# An antibody Fv against TusB

A threonine on a loop of the target sat where both antibody chains met, with a tryptophan against it and hydrogen bonds arriving from heavy and light chain alike. That target was TusB, a sulfurtransferase complex subunit from Alteromonas.

Target sequence: MLILITHPHLSSADKSLLSATIKQSTFVAVVCIGDGVYAPMLNHALFEALLTSTTGNIELCALKDDMATRGANSVQGIKPISNQDFAVLSSAHQQWVTL

Starting Fv: VH: EVKLDETGGGLVQPGRPMKLSCVASGFNFDAYDQNWVRQSPEKGLEWVAQIENFVLDYETYYSDSVKGRFTISRDDSKSSVYLQMNNLRAEDMGIYYCTSISYKDHYWGQGTLVTVSA VL: DVVMTQTPLSLPVSLGDQASISCRSSQSSQGRFNGPNLHWYLQKPGQSPKLLIYKASNRASGVPDRFSGSGSGTDFTLKISRVEAEDLGVYFCSQWLNNRQTFGGGTKLEIK

Computed backbone of the complex, before any changes:
């Protein structure tokens, strides 16, 4: 499952959907793109919980070009990735959800 | 100062219940996953149970050796985690640690001794 | 079930020596871009374990830079570049996978 975060602020419904998707999926890649690259800083408790997850099946990434154009700082544990890396992730997953 | 303080250990007869408690201070307990880990000379360190934080909806997980007998719970308003142990066996004997886990901070208490003897 | 194997079981050293401890997991916890959920702890005599290294290679807060972790997949190493007296004790590796934690059997670092 590929989860795209495109907004800086996540609603409680968005957080519930994210949690449910992670629990129902074998493998999840969470990728912050566009304005979503601000989400790790603005939703601190959620991203700490995702980083803490012990399923072993979650990857947390942010698109580095989108971070650079916005001046968004990196967050420890959130991997900055290239557009090529994102293409690899997208090809590895059959389903995706946009938040 | 980070502190985890386990209580409730002691001597118990086989087949009897016991409840462990752990009170935390000095960090944002609500955002951490809570676990119990036990240590014995025979088995070393052995994870017992986990309860996830509120963001992941407090899901619980148990080792196969305790599943169906032990129940982990937490009360974030009291910064506390509990372990209800039913039908205790000799193999459950050991020092029980509560642990509070984030991706980068892993806090351990000093442990409480559980002795299972006739 | 994950099995964690540590070698050696006992590591006698002189103060100032370099020490190297190996941990092997039967199953990887590593993702494509995120490091493995593998950690190192030190348990000093009479104390509970304390975190040294998280996610294979990151030093925990307050841990001296003489400690370093490396490895990926299923093979991991903890190195101490210059052993000091406060480094003596039992070292454990640990991995989280499928919401379950597994510990290695421990490596006792002791004076020759």
């Amino acid at each position: 499952m590929l989860i795209l975060i495109t907004h800086p602020h996540l609603s409680s419904a968005d957080k519930s959907l994210l949690s449910a998707t992670i629990k129902q999926s074998t493998f999840v890649a969470v990728v912050c793109i566009g304005d979503g690259v601000y989400a790790p800083m603005l939703n601190h408790a959620l991203f700490e919980a995702l980083l803490t997850s012990t399923t072993g099946n979650i990857e947390l990434c942010a698109l580095k070009d989108d971070m650079a154009t916005r001046g968004a700082n990196s967050v420890q544990g959130i991997k900055p990735i290239s557009n090529q890396d994102f293409a690899v992730l997208s090809s590895a997953h059959q389903q995706w959800v946009t938040l | 100062e980070v502190k985890l303080d386990e209580t409730g250990g002691g001597l118990v007869q086989p087949g009897r219940p016991m409840k462990l408690s752990c009170v935390a201070s000095g960090f944002n307990f609500d955002a951490y996953d809570q676990n119990w880990v036990r240590q014995s000379p025979e088995k070393g360190l052995e994870w017992v149970a986990q309860i996830e934080n509120f963001v992941l909806d407090y899901e619980t997980y148990y080792s196969d050796s305790v599943k169906g007998r032990f129940t982990i719970s937490r009360d974030d308003s009291k910064s506390s985690v509990y372990l209800q142990m039913n039908n205790l066996r000799a193999e459950d004997m050991g020092i029980y640690y509560c642990t509070s886990i984030s991706y980068k901070d892993h806090y351990w208490g000093q442990g409480t001794l559980v002795t299972v003897s006739a | 079930d994950v099995v964690m194997t540590q070698t050696p079981l006992s590591l006698p050293v002189s103060l100032g020596d370099q020490a190297s401890i190996s941990c092997r997991s039967s199953q990887s916890s590593q993702g494509r871009f995120n490091g493995p959920n593998l950690h190192w702890y030190l348990q000093k005599p009479g104390q509970s374990p304390k975190l040294l290294i998280y996610k294979a290679s990151n030093r925990a807060s307050g841990v001296p830079d003489r400690f370093s972790g490396s490895g990926s997949g299923t093979d991991f190493t903890l190195k101490i570049s210059r052993v000091e007296a406060e480094d003596l004790g039992v070292y454990f590796c640990s991995q989280w996978l499928n919401n379950r934690q597994t510990f290695g059997g421990g490596t006792k670092l002791e004076i020759k």

All the structures and binding effects here were predicted by computation, and none was measured. The prefixes H: and L: mark the binder's heavy and light chains, and unprefixed residues belong to the target. Numbering is sequential along each chain.

Our threonine was T54. Around it, CDR-H2 reached the helical residues K23, L46 and A49, CDR-H3 met L51, T52 and Q76, and CDR-L1 lay along the strand carrying E59. Each variant was made from the current lead, the best design so far.

## The T54 loop and the light chain

We began in CDR-L3 with L:N99H, which came out level with the starting design in the prediction. The asparagine had hydrogen-bonded to T54, including backbone to backbone, whereas histidine kept only the packing on T55. Elsewhere, H:N53 gained a hydrogen bond to T52 and L:F33 slipped off K79. Gains and losses may have cancelled, and the change was not kept.

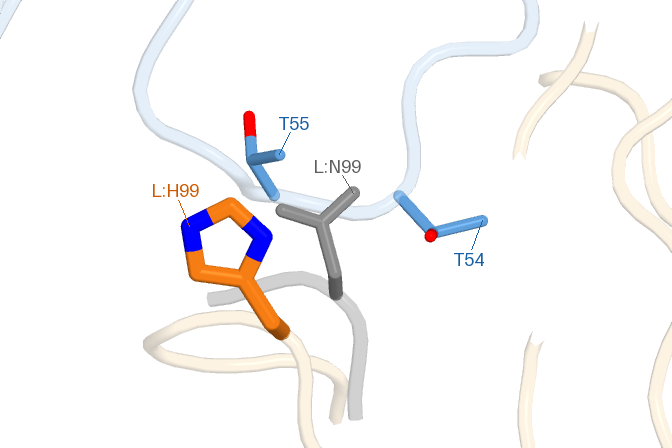
L:N99H beside target T54 and T55, with the old side chain in gray, the new one in orange and target residues in blue. The close-ups each come from a single predicted structure, whose polar contacts are dashed; the text follows the consensus of the predictions, so the two can differ.

L:K55R, in CDR-L2, also finished about even and was dropped. Lysine had only grazed L51, and arginine grazed L51 and S53. One long positive side chain replaced another at the rim, and neither took hold.

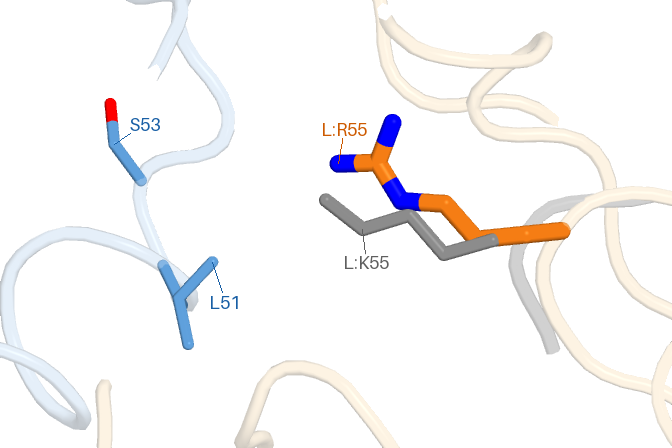
L:K55R with target L51 and S53.

With L:R32L in CDR-L1, the prediction hardly moved, so arginine stayed. The backbone hydrogen bond to E59 survived, as a main-chain bond can when the side chain is swapped, while packing shifted from V88 to L89. Nearby, L:N34 gained a bond to the I58 backbone and L:F33 lost I81. It looked like an even trade.

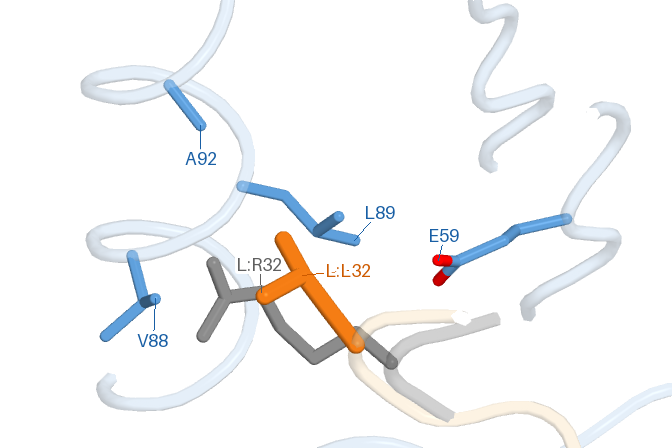
L:R32L with target E59, V88, L89 and A92.

## CDR-H3 beside L51 and T52

The next variant paired H:Y103W with L:N99T and tied with the current lead. Tryptophan kept the tyrosine's packing on L51 and Q76, reached G77 and hydrogen-bonded to E48, but the backbone bond to T52 disappeared. The threonine gave up the bonds to T54 and only brushed T55. The larger ring may have offset those losses, and neither change went forward.

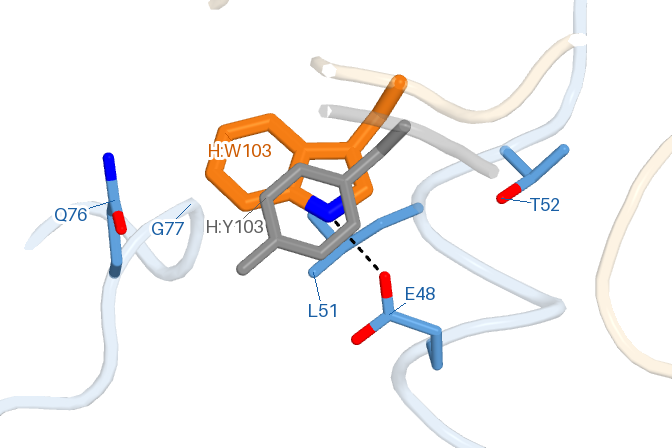
H:Y103W with target E48, L51, T52, Q76 and G77.

H:I101Q came out neither ahead nor behind and was set aside. Like isoleucine, glutamine scarcely reached T52, which suggested that its amide had little to work with. H:Y103 picked up a hydrogen bond to Q76, while L:F33 lost its contact with K79.

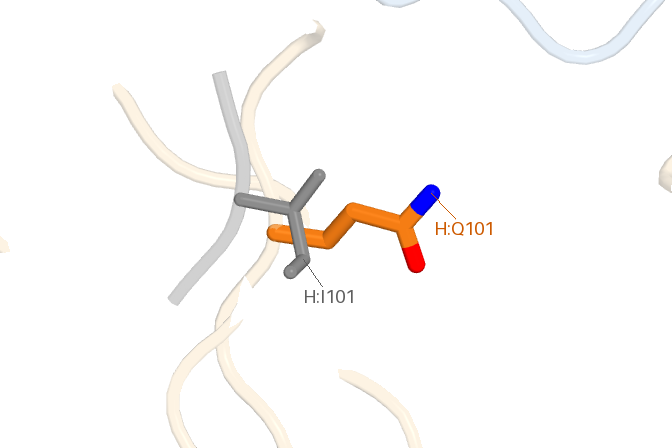
H:I101Q, with no target residue close enough to be drawn.

## Around the target's E59 and K23

Back in CDR-L1, L:G31S left the prediction about where it was. Glycine had made only glancing contact with E59, and the serine hydroxyl now hydrogen-bonded to it. H:K104 also gained a bond to Q76. Polar groups at a surface already bond to water, which may be why these new partnerships brought no clear benefit. Glycine remained.

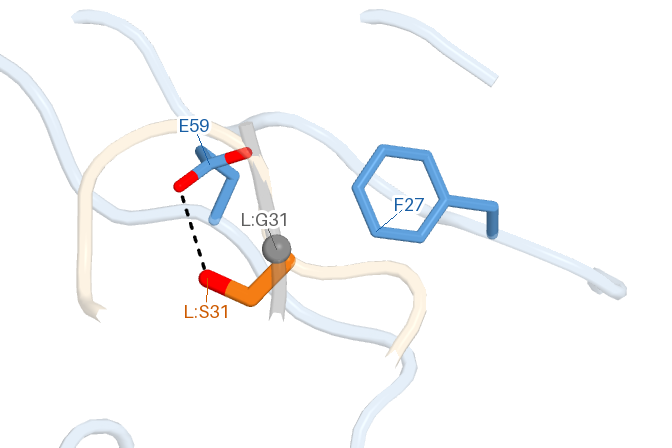
L:G31S with target F27 and E59.

Together, H:E59D and L:W96T came out level, and both were discarded. The shorter aspartate kept the salt bridge to K23 but no longer packed against it. Threonine still rested on T54, as the much larger tryptophan had. Both side chains shrank while preserving their main contact, a plausible reason for the tie.

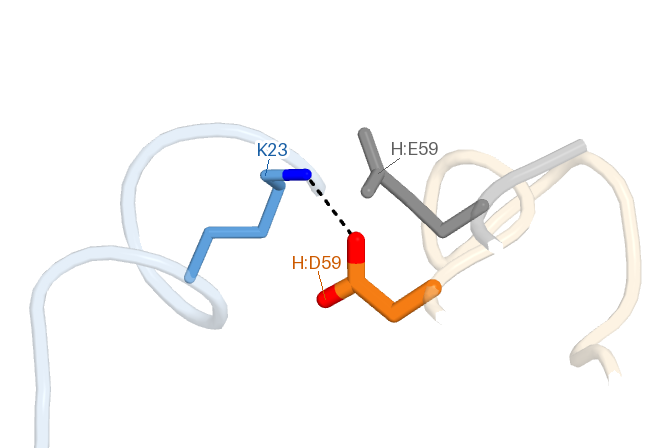
H:E59D with target K23.

L:F33P, too, drew even in the prediction and was not adopted. Phenylalanine had lain against C61, K79, I81, D85 and L89, with its backbone bonded to E59. Proline, which has no backbone NH, lost that bond and packed on I58 and E59 instead. L:R32 lost its own bond to E59, L:N34 stopped packing there, and H:F54 replaced H:V55 against L46. The contacts did not explain why so much loss cost so little.

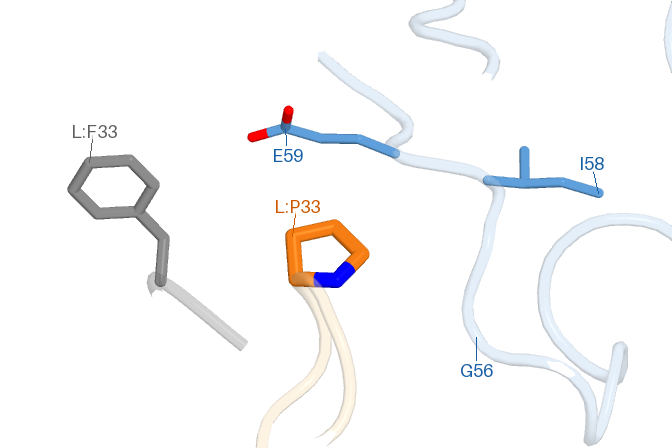
L:F33P with target G56, I58 and E59, the old binder laid onto the new pose.

## From L51 to G56

Combining H:Y103F with L:N99D produced another tie, leaving the current lead in place. Phenylalanine covered L51, Q76 and G77, without the backbone bond to T52. Aspartate lost the asparagine's bonds to T54 and barely reached T55. Histidine, threonine and aspartate had now all surrendered those bonds without their variants falling behind, so the bonds appeared dispensable.

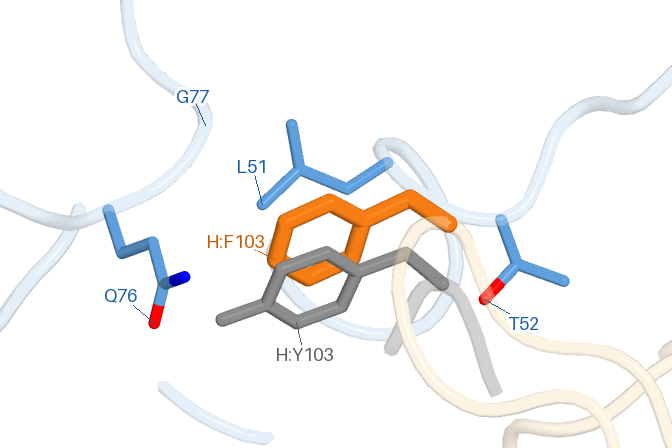
H:Y103F with target L51, T52, Q76 and G77.

Next door, L:N98L made no real difference to the prediction and was left out. The backbone-to-backbone bond with T54 went, and leucine merely skimmed T26, T54, T55 and G56. L:F33 also lost K79. A hydrophobic side chain generally pays when it buries surface, and this one apparently found nowhere to settle.

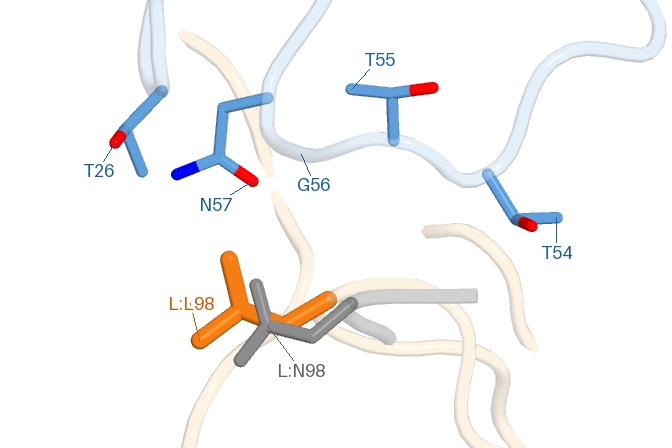
L:N98L with target T26, T54, T55, G56 and N57.

L:G31L came out ahead in the prediction and became the current lead. Where glycine had hardly met E59, leucine packed against both G56 and E59. Recall that serine at this position had offered a hydrogen bond and only tied. The comparison suggested that the spot rewarded nonpolar bulk: even a glutamate has methylene groups to lean on, and a glycine leaves its backbone open to approach.

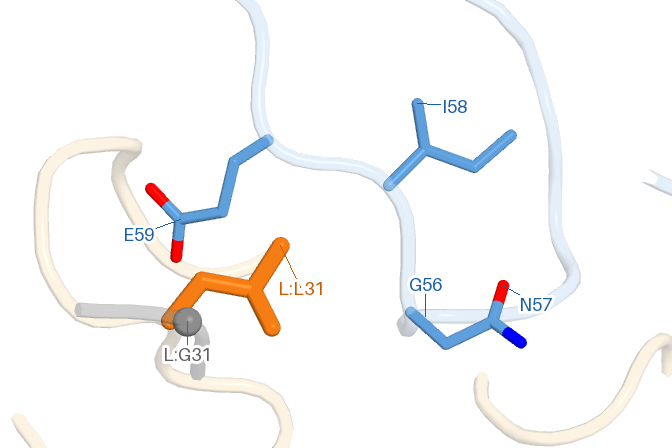
L:G31L with target G56, N57, I58 and E59.

## CDR-H2 and the light chain's polar contacts

On that new background, H:D57A finished level and was not retained. Alanine removed a salt bridge that the aspartate made with K23 in the current lead. However, neighbouring H:L56 gained a backbone hydrogen bond to the same lysine, which may have compensated.

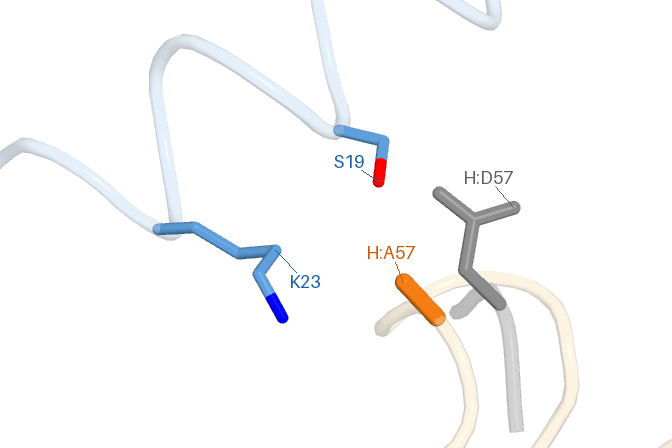
H:D57A with target S19 and K23.

The variant carrying H:N53T and the framework change L:Y54Q roughly matched the current lead, and neither change was kept. Heavy position 53 stayed at the fringe of A49, while glutamine lost the tyrosine's bond to Q76 and found no steady partner. H:E52 gained a hydrogen bond to S53, H:L56 packed on A49 and L:L31 reached F27. Against that, L:F33 left K79, L:N98 lost a backbone bond to T55 and L:N99 lost a bond to T54. Contacts seemed to have been redistributed without net gain.

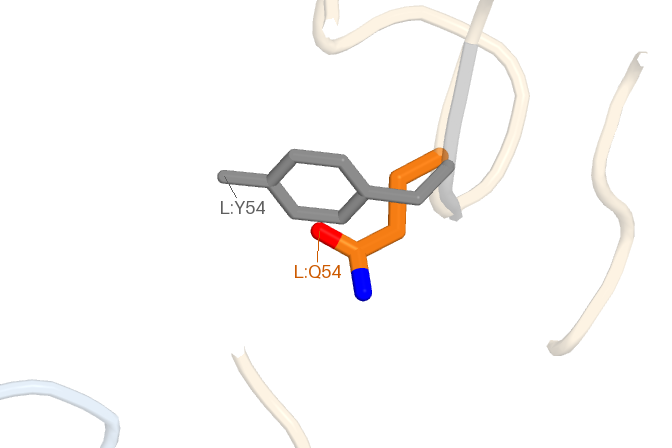
L:Y54Q, with the old binder laid onto the new pose and no target residue close enough to be drawn.

H:V55E with L:N34Q moved ahead in the prediction, and both joined the current lead. Glutamate kept the valine's packing on L46 and A49 and extended it to A45. Glutamine, a methylene longer than asparagine, retained the packing on E59 and the bond to the L60 backbone. It added packing on L60, a backbone hydrogen bond to E59 and a bond to the G77 backbone. Elsewhere, H:L56 settled on A49 and H:D57 bonded to S19. Longer reach may have helped at either site, but neither change was tried alone, so the credit could not be divided.

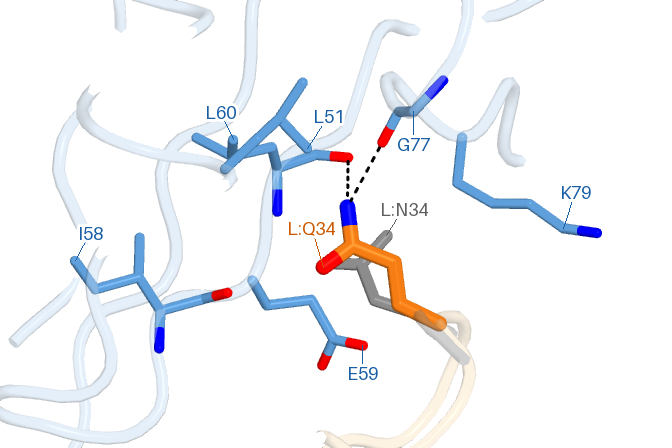
L:N34Q with target L51, I58, E59, L60, G77 and K79.

## The helix end around T52

In CDR-H1, H:D33F came out far ahead in the prediction and was carried forward. Aspartate had packed only on T52, whereas phenylalanine spread across A49, T52 and S53. H:I101 now packed on T52 as well, though L:Q34 lost its packing on L60. These small, uncharged target residues offered a carboxylate no countercharge. The likely reading was that a broad ring covered them better and avoided the cost of stripping water from an acid.

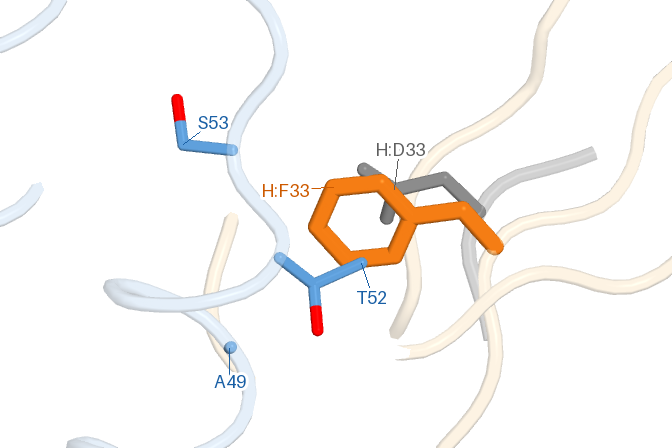
H:D33F with target A49, T52 and S53.

Tried on its own, H:Y103F came out level with the current lead, so tyrosine stayed. Phenylalanine preserved the packing on L51, Q76 and G77 and the backbone bond to T52, while L:N98 gained a backbone bond with T54. The tyrosine's hydroxyl therefore seemed to contribute little.

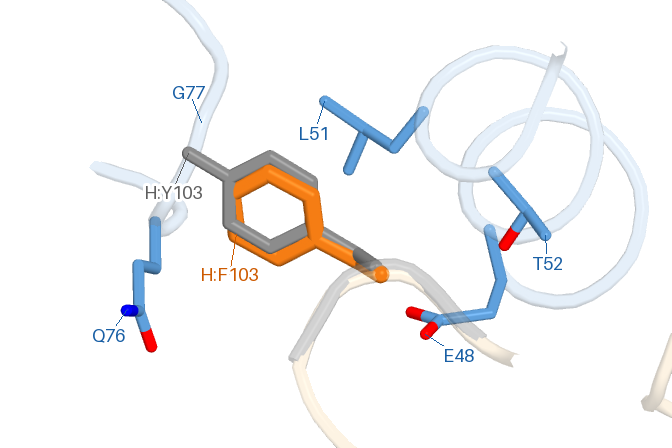
H:Y103F with target E48, L51, T52, Q76 and G77.

## The whole interface

The best design carried L:G31L, H:V55E, L:N34Q and H:D33F. It came out far ahead of the start in the prediction, with a confidently modelled interface.

Final Fv: VH: EVKLDETGGGLVQPGRPMKLSCVASGFNFDAYFQNWVRQSPEKGLEWVAQIENFELDYETYYSDSVKGRFTISRDDSKSSVYLQMNNLRAEDMGIYYCTSISYKDHYWGQGTLVTVSA VL: DVVMTQTPLSLPVSLGDQASISCRSSQSSQLRFQGPNLHWYLQKPGQSPKLLIYKASNRASGVPDRFSGSGSGTDFTLKISRVEAEDLGVYFCSQWLNNRQTFGGGTKLEIK

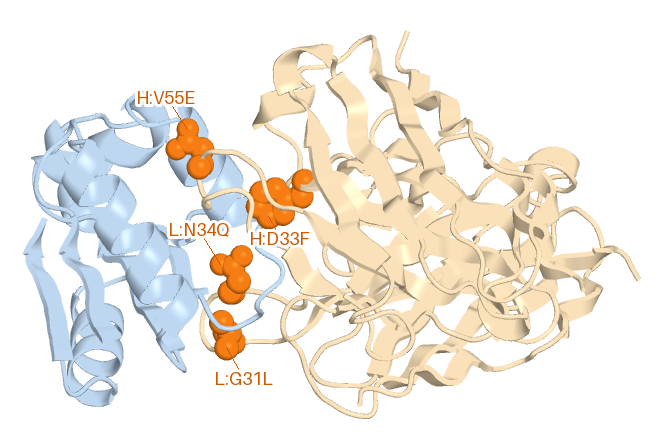
The final complex, with the target in pale blue, the binder in pale orange and side chains that differ from the start as orange spheres.

So what did this target want from a binder? The predictions most clearly favored nonpolar bulk at two lightly covered spots: an aromatic ring at heavy position 33, over A49, T52 and S53, and a leucine at light position 31, which ended up against F27 and the stretch from G56 to E59. They also favored the longer polar side chains of H:E55 and L:Q34, taken as a pair.

The rest of the modelled interface relied on the CDR-L1 backbone along E59, on L:F33 over the patch around I81, and on H:Q50 and CDR-L3 at T54 and T55, although the changes tried at L:F33 and in CDR-L3 were tolerated. A ring at heavy position 103 covered L51 and Q76, with tyrosine and phenylalanine serving about equally.

The predictions argued against leaving an acid at heavy position 33 or a very small residue at light position 31. They gave no reward for like-for-like swaps at the rim, for added surface hydrogen bonds alone, or for a leucine that only skimmed the target. They favored side chains that reached the surface and packed against it.